# Replacements in a minibinder against glycerophosphoryl diester phosphodiesterase

The target was glycerophosphoryl diester phosphodiesterase from Desulfobulbales.

Target sequence: MFFEHVPRRGLICAHRGARSIAPENTLLAMTMAKACGAHCWETDIRMSKDGKLIVFHDDSLERTTNIAVNRALKKHPDCSVNCYTLAELRELDVGSWFLSDDPFGAVASGEVADVQYETIKRQRIPLLREVLDFSKKHSFPVNLEIKDLKTPSGDVLVVDRIMEMLFETGTMDMVLLSSFRHEYLHRARALNKEIDIAVLAEEQHPQDLIQYLRSFQAAAYHPNVDICDEELINGLQRAGFRVNCWTVNDMKRAQEILRTGGGVITDWPQRLI

Starting binder: SEEEEVRKEQKEFFDKIIEKLEAAGPKGKNPLITIKALQLLFESEGLVDKEEFLAFKAKAEEIYKN

The predicted pose of the binder on its target:
């Protein structure tokens, strides 16, 4: 499964790809993560209006797309992703904002090479299938975060459609599933006994953490870095769990976590390799 | 034909990338990582003409061979 394809200690996972030097959640961010030597990457899965699996982080299209200036496609006041069909979503430019906003300063510093600019401007919302095909072809493991879709239809379908696609593509051994919506992880385990699962937590640890992780037959725990310390990492590792903290962008903190055998989910994978 | 038009567009895109690599020279951080990432991306997007891609790859590697 997934953890058999990565180092046993000190995992370096590229958060939404090499997000500091490419627009997040694009195929370019994925290939940059692979090229820089990240052990895996992490990406976010949502569903389009017509039920297709896509790579996108936010509920709204406003931050990372050109929806605000695309008058033909701007149909909804809140620009909610789930209000658009796959065909409509695939028309959006999801790279140009990165050059203009320079969210990590990497454009201004020259860390984003000029040769990338035309490729960045061509980036589109990826299909999950495109991600999985890459993982299989290049043996590049991926952590799929299943976003809380917050819709009854999405809640019923998203896990089943992900698992069906993993079966069809033969990529189940390349994938780690994670979610803040832990009900999705229960569903995934009900559908397959072997797939690797990670439990996400942000503000506090679940009650009876080790027992809780065992209830999913989870391989890993992915806490926010602010609630993650050496005692937690050591305790979970002794109990047989992997621990991967997010989002770790302080390189000193990242090295401390890596030395304990814990993993880091980072926007700056290239600085740790 | 549609295949010929796609092939022409892909070649024009590769030529643009090569022009930028030649103009920039060995400047910038991690140019070899960037070239590798672009190669992986173009392989993922599907190629109409394998020879055009191999020519691009060889030219990009020559520019940054050190």
């Amino acid at each position: 499964m997934f953890f058999e394809h990565v180092p046993r200690r000190g995992l370096i996972c590229a958060h939404r790809g090499a997000r500091s030097i490419a627009p997040e959640n694009t195929l370019l961010a994925m290939t940059m993560a692979k090229a820089c030597g990240a052990h895996c990457w992490e990406t976010d899965i949502r569903m389009s209006k017509d039920g297709k699996l896509i790579v996108f982080h936010d509920d709204s299209l406003e931050r990372t797309t050109n929806i605000a200036v695309n008058r033909a496609l701007k149909k909804h006041p809140d620009c909610s992703v789930n209000c658009y069909t796959l065909a409509e979503l695939r028309e959006l430019d999801v790279g140009s904002w990165f050059l203009s906003d320079d969210p990590f300063g990497a454009v201004a510093s020259g860390e984003v090479a000029d040769v990338q600019y035309e490729t960045i401007k061509r980036q589109r919302i990826p299909l999950l299938r495109e991600v999985l095909d890459f993982s299989k072809k290049h043996s590049f493991p991926v952590n799929l975060e299943i976003k809380d879709l917050k819709t009854p239809s999405g809640d019923v379908l998203v896990v089943d459609r992900i698992m069906e696609m993993l079966f069809e593509t033969g990529t189940m051994d390349m994938v780690l599933l994670s979610s803040f919506r832990h009900e999705y992880l229960h569903r995934a385990r009900a559908l397959n006994k072997e797939i690797d699962i990670a439990v996400l937590a942000e503000e506090q640890h679940p009650q009876d953490l080790i027992q809780y992780l065992r209830s999913f037959q989870a391989a890993a725990y992915h806490p926010n870095v602010d609630i993650c310390d050496e005692e937690l990492i050591n305790g979970l590792q002794r109990a047989g769990f992997r621990v991967n903290c997010w989002t770790v962008n302080d390189m000193k903190r990242a090295q401390e976590i890596l030395r304990t055998g814990g993993g880091v989910i980072t926007d700056w994978p290239q600085r740790l390799i | 034909s549609e295949e010929e038009e796609v092939r022409k567009e892909q070649k024009e895109f590769f030529d643009k990338i090569i022009e930028k690599l030649e103009a920039a020279g060995p400047k910038g951080k991690n140019p070899l990582i960037t070239i590798k990432a672009l190669q992986l991306l173009f392989e993922s997007e599907g190629l109409v003409d394998k020879e055009e891609f191999l020519a691009f790859k060889a030219k990009a590697e020559e520019i940054y061979k050190n």

All structures and effects described here came from computational prediction, and none was measured.

## Design 1: A37L and F42H

Replacing A37 with leucine and F42 with histidine, both in the binder's second helix, gave a large predicted loss of affinity. A37 had rested against target T31 and M32, with a backbone hydrogen bond to T31, while F42 only grazed target T119. The variant could not be placed reliably on the target. Leucine may have been too bulky for the alanine's space, although the replacements were not separated.

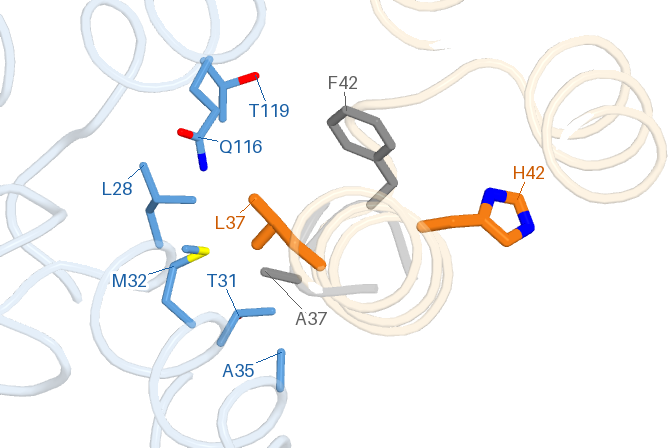
A37L and F42H near target T31, M32 and T119, with old side chains gray, new ones orange and target residues blue. Here and below, any dashes link polar atoms that lie close in one sampled model; the text goes by what most predictions agree on, which may be fewer bonds.

## Design 2: L41A and E43D

L41A with E43D, again in helix 2 of the starting binder, was expected to reduce affinity sharply. L41 had packed against target L27, L28 and T31, whereas E43 lay at the fringe, by target K137 and H138. No dependable binding position emerged. Removing most of the leucine's hydrophobic surface probably mattered more than shortening a peripheral acid.

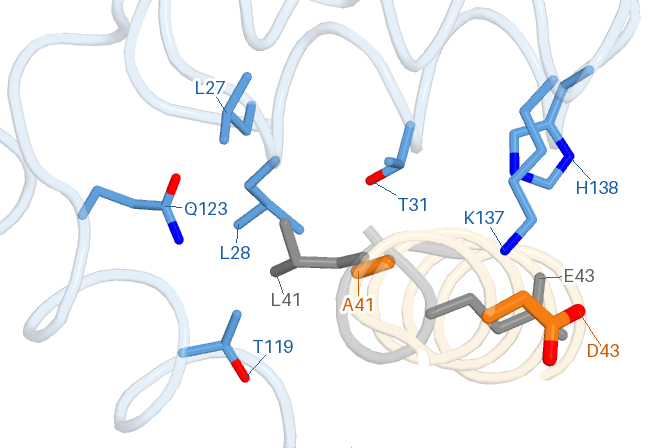
L41A and E43D with target L27, L28, T31, K137 and H138.

## Design 3: I33F and L41V

A large predicted loss followed I33F and L41V. In helix 2, I33 had lain against target A35 and C36, two turns from L41, and the model now found no convincing complex. Both replacements were hydrophobic, which suggested that shape also counted: phenylalanine might crowd its site, or valine fall short of target L27 and L28.

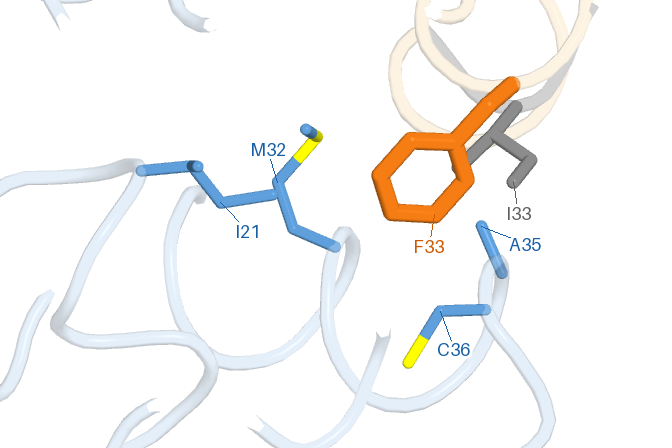
I33F beside target M32, A35 and C36.

## Design 4: A37N and F42Q

The pair A37N and F42Q was expected to reduce affinity greatly. Amides took the place of the alanine against target T31 and M32 and the phenylalanine near target T119, and the binder's placement became uncertain. Asparagine, like leucine before it, may have overfilled position 37, though position 42 had changed both times.

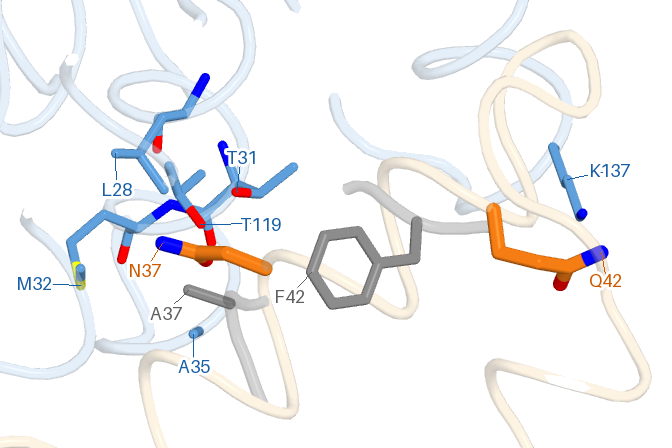
A37N and F42Q, laid onto the earlier design's pose, near target T31, M32 and T119.

## Design 5: E52Y

E52Y, in helix 3 of the starting binder, was expected to enhance affinity. Neither glutamate nor tyrosine touched the target consistently, and the only new contact was between binder K16 and target E118. The contacts thus offered little explanation for the gain. This became the best design so far, and Y52 was carried forward.

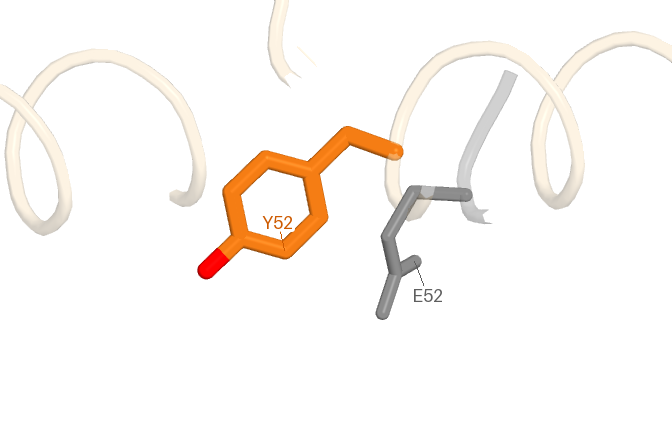
E52Y, with no target residue close enough to be drawn.

## Design 6: F13R and S44W

Adding F13R in helix 1 and S44W in helix 2 produced a predicted loss. F13 had packed against target E118, T119 and R122. The arginine kept only R122, bringing two positive charges together, and binder K16 left target E118. Tryptophan reached target E130, D133 and F134, where serine had merely brushed F134, and binder E9 paired with target R122. Repulsion and lost packing may have outweighed these additions.

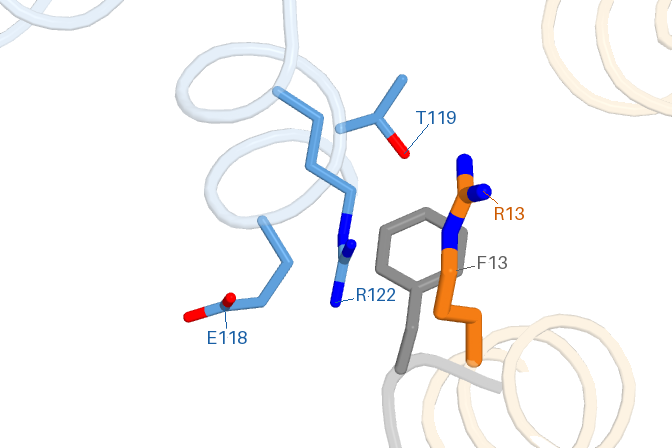
F13R with target E118, T119 and R122.

## Design 7: L38F and L41K

Relative to design 5, L38F and L41K were expected to reduce affinity. L38 had sat against target V115 and T119, but phenylalanine only skimmed that surface. Lysine, poorly suited to a hydrophobic patch, gave up target L27 and L28 and scarcely reached T31. Binder F13 also lost its packing, and new hydrogen bonds from binder E43 and S44 to target K137 and H138 evidently did not compensate.

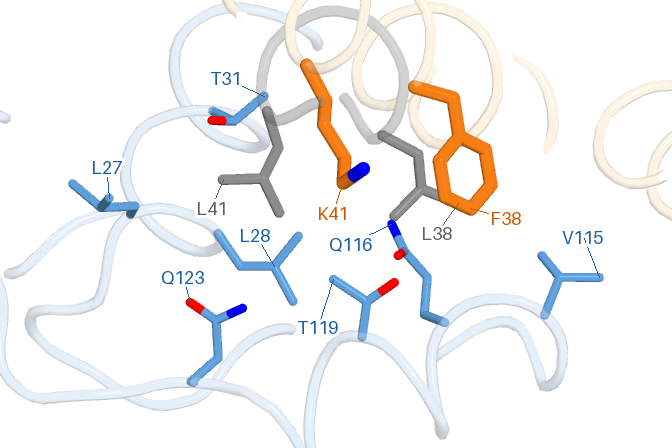
L41K and L38F with target L27, L28, T31, V115 and T119.

## Design 8: K20L and N30R

K20L in helix 1 and N30R in helix 2 together brought a predicted gain. Leucine lost the lysine's contact with target V115, while arginine kept the asparagine's hydrogen bond to the backbone of target E111. The binder also shifted: its F13 left the target, its D49 formed a salt bridge with target R122, and its Y52 packed against and hydrogen-bonded to target T119. This rearrangement may have supplied the benefit. Both replacements were retained in the new best design so far.

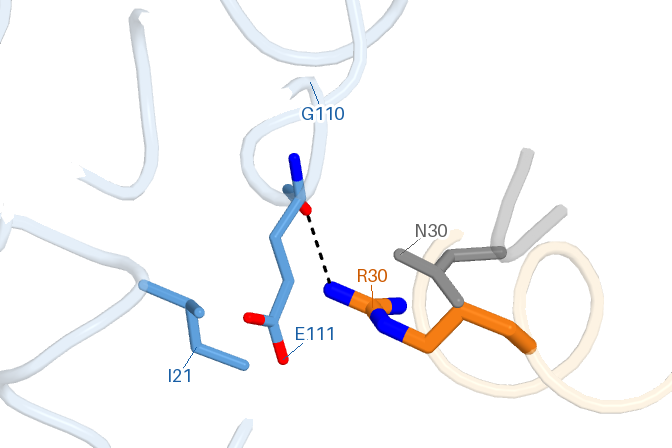
N30R beside target I21, G110 and E111.

## Design 9: K16E and F42Y

Predicted affinity was essentially unchanged by K16E and F42Y. Position 16, in helix 1, had no lasting target contact with either charge, and tyrosine grazed target T119 as phenylalanine had. Binder R30 gained a salt bridge with target E111, while binder Y52 traded packing on target T119 for a hydrogen bond to its backbone. Design 8 remained the reference.

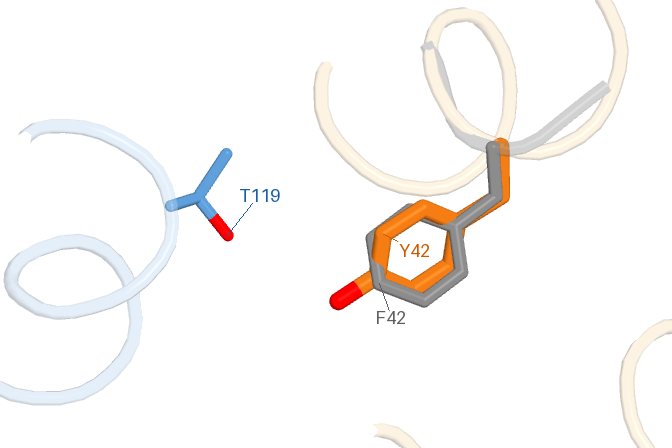
F42Y near target T119.

## Design 10: K36R and I63L

The conservative pair K36R and I63L was predicted to be neutral. In helix 2, arginine was as marginal to target A35 as lysine had been, and in helix 3, leucine took over the isoleucine's packing on target V115. Binder K59 gained a salt bridge with target D114, while binder L41 slipped off target T31. Neither replacement was kept.

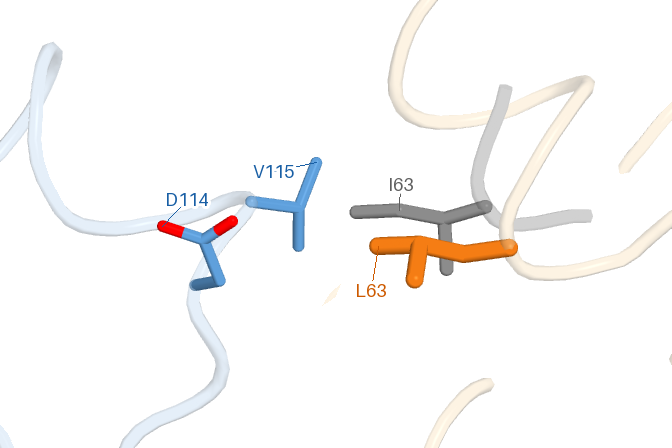
I63L with target D114 and V115.

## Design 11: K36R and L41E

Combining K36R with L41E in design 8 caused a large predicted loss, and no reliable complex was obtained. Since K36R had just been tolerated, L41E was the likelier cause. It put a carboxylate where leucine had covered target L27, L28 and T31, and burying a charge against nonpolar side chains is costly.

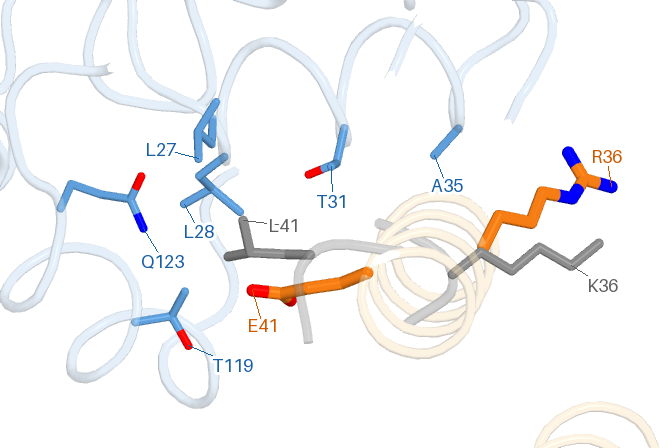
L41E and K36R with target L27, L28, T31 and A35.

## Design 12: A37V

A37V alone was expected to reduce affinity severely. Valine still packed on target T31 and M32 and added A35, but the backbone hydrogen bond with T31 disappeared, and binder I33 lost target A35 and C36. Binder E43 and S44 gained contacts around target F134, K137 and H138. The branched side chain probably kept helix 2 from seating closely, consistent with the losses in designs 1 and 4.

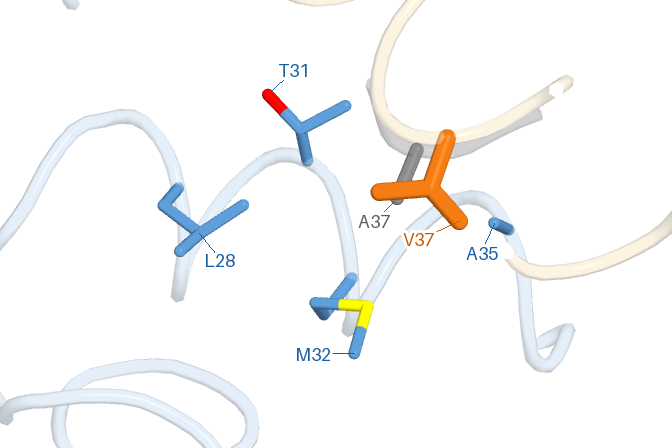
A37V among target L28, T31, M32 and A35.

## Design 13: P26E and L38Q

P26E and L38Q, both in helix 2, were expected to enhance affinity over design 8. Position 26 had no stable target contact before or after. Glutamine preserved the leucine's packing on target T119 and added hydrogen bonds to target Q116 and T119. Binder T34 gained a backbone hydrogen bond with target Q116, and binder K59 a salt bridge with target D114. An amide plausibly suited these polar neighbors, although P26E may have contributed. This became the best design so far, carrying both replacements forward.

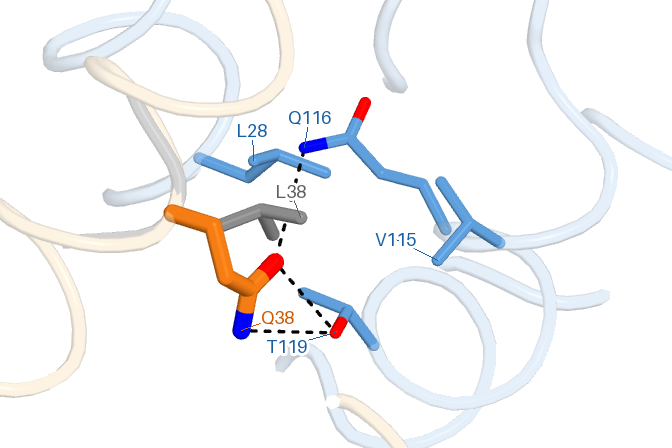
L38Q with target V115, Q116 and T119.

## Design 14: V6T and G28A

V6T in helix 1 and G28A in helix 2 made no appreciable difference to predicted affinity. Neither position engaged the target steadily with either side chain, which probably explained the tolerance. Design 13 stood.

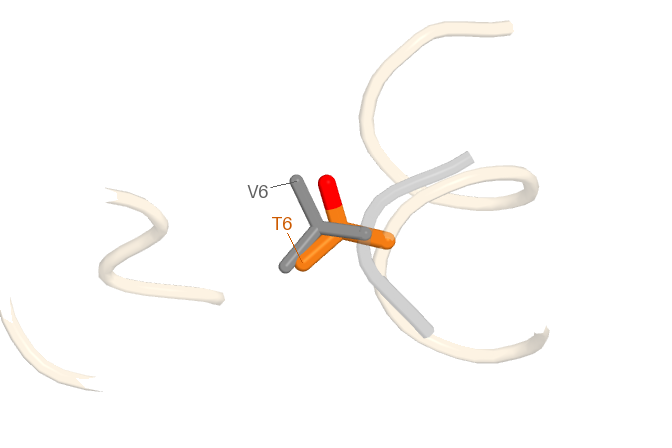
V6T, with no target residue near enough to be drawn.

## Design 15: I63S

With I63S, predicted affinity stayed about level. Isoleucine in helix 3 had packed on target V115, whereas the small, polar serine only brushed target D114. That packing therefore seemed dispensable, but the replacement was not adopted.

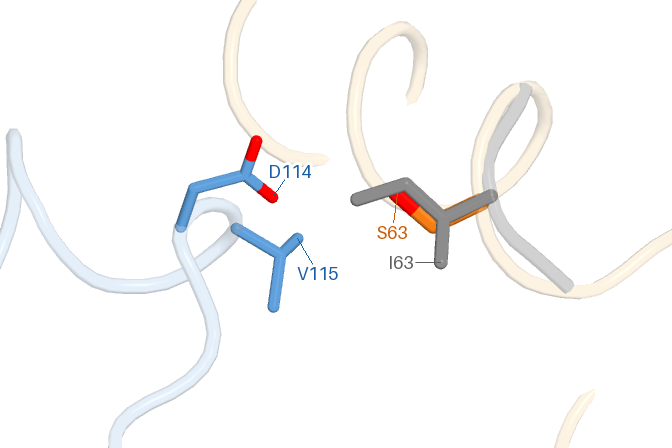
I63S near target D114 and V115.

## Design 16: R30V and Q38M

Introducing R30V and Q38M into design 13 led to a predicted loss. Valine gave up the arginine's packing and hydrogen bond at target E111. Methionine still lay against target T119 but lacked the amide that had bonded to Q116 and T119, and binder T34 lost its bond with target Q116. Either set of missing interactions could have been responsible.

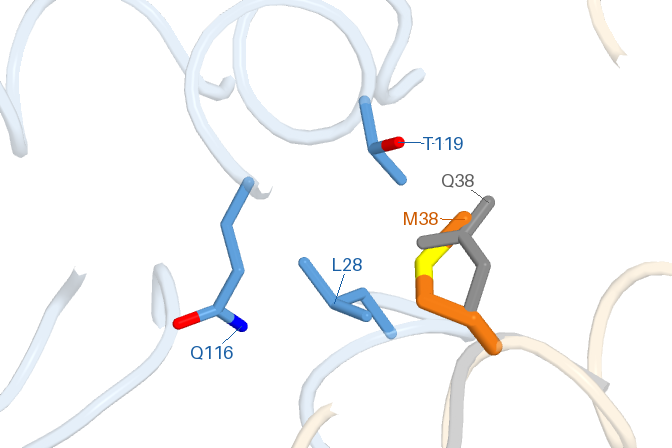
Q38M with target L28, Q116 and T119.

## Design 17: Q38L and Y52E

Q38L and Y52E, which restored two starting residues, were expected to reduce affinity relative to design 13. Leucine kept the packing on target T119 without the glutamine's hydrogen bonds. Glutamate formed a salt bridge with target R122 but lost the tyrosine's hydrogen bond to T119 and packing on T119 and R122. Binder R30 and E45 gained salt bridges, while binder D49 lost its own, and binder T34 and L40 let go of target Q116 and H138, respectively. The new charge pairs apparently could not make up for the missing bonds and packing.

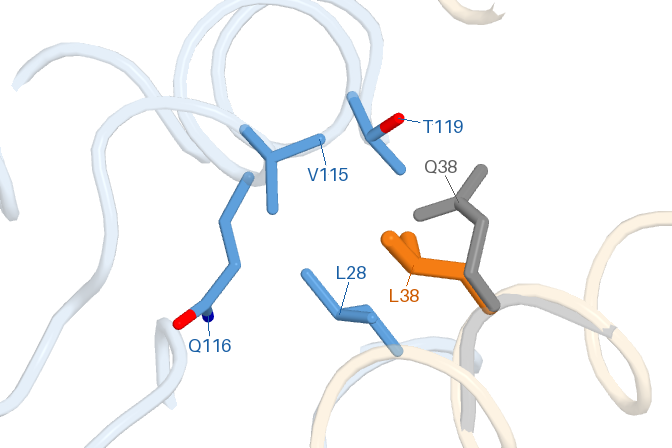
Q38L with target V115, Q116 and T119.

## What the predictions favor

Design 13 was the best overall. It carried K20L, P26E, N30R, L38Q and E52Y, with a confidently modelled interface and a large predicted gain over the starting binder.

Final binder: SEEEEVRKEQKEFFDKIIELLEAAGEKGKRPLITIKAQQLLFESEGLVDKEYFLAFKAKAEEIYKN

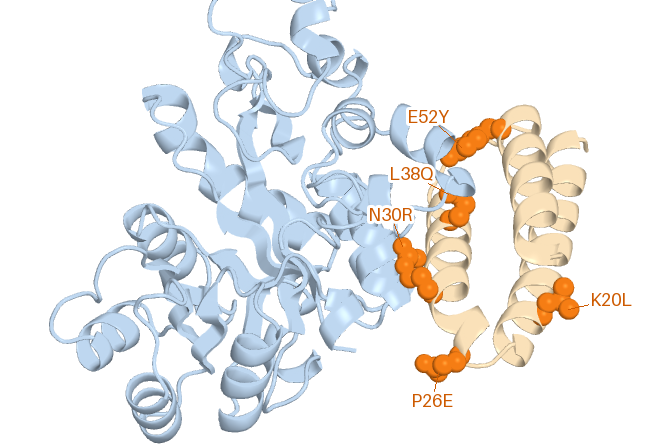
The final complex, with the target pale blue, the binder pale orange and side chains that differ from the start shown as orange spheres.

The predictions favored a closely seated helix 2, with a small alanine at binder position 37 against target T31 and M32, and leucine at 41 on target L27, L28 and T31. Binder I33 and L40 extended this packing to target A35 and C36 and to F134 and H138, respectively.

Around this core, the favored side chains could form polar bonds: arginine at 30 for target E111, glutamine at 38 for target Q116 and T119, and tyrosine at 52 for target T119 and R122. Binder D49 and K59 complemented the charges of target R122 and D114. Binder positions 6, 16, 28, 36 and 63 tolerated the replacements tried.

The clearest thing to avoid was a larger side chain at 37. With less certainty, because these replacements came in pairs, the predictions also disfavored shorter or charged residues at 41, a positive charge beside target R122, and nonpolar substitutes for the glutamine at 38.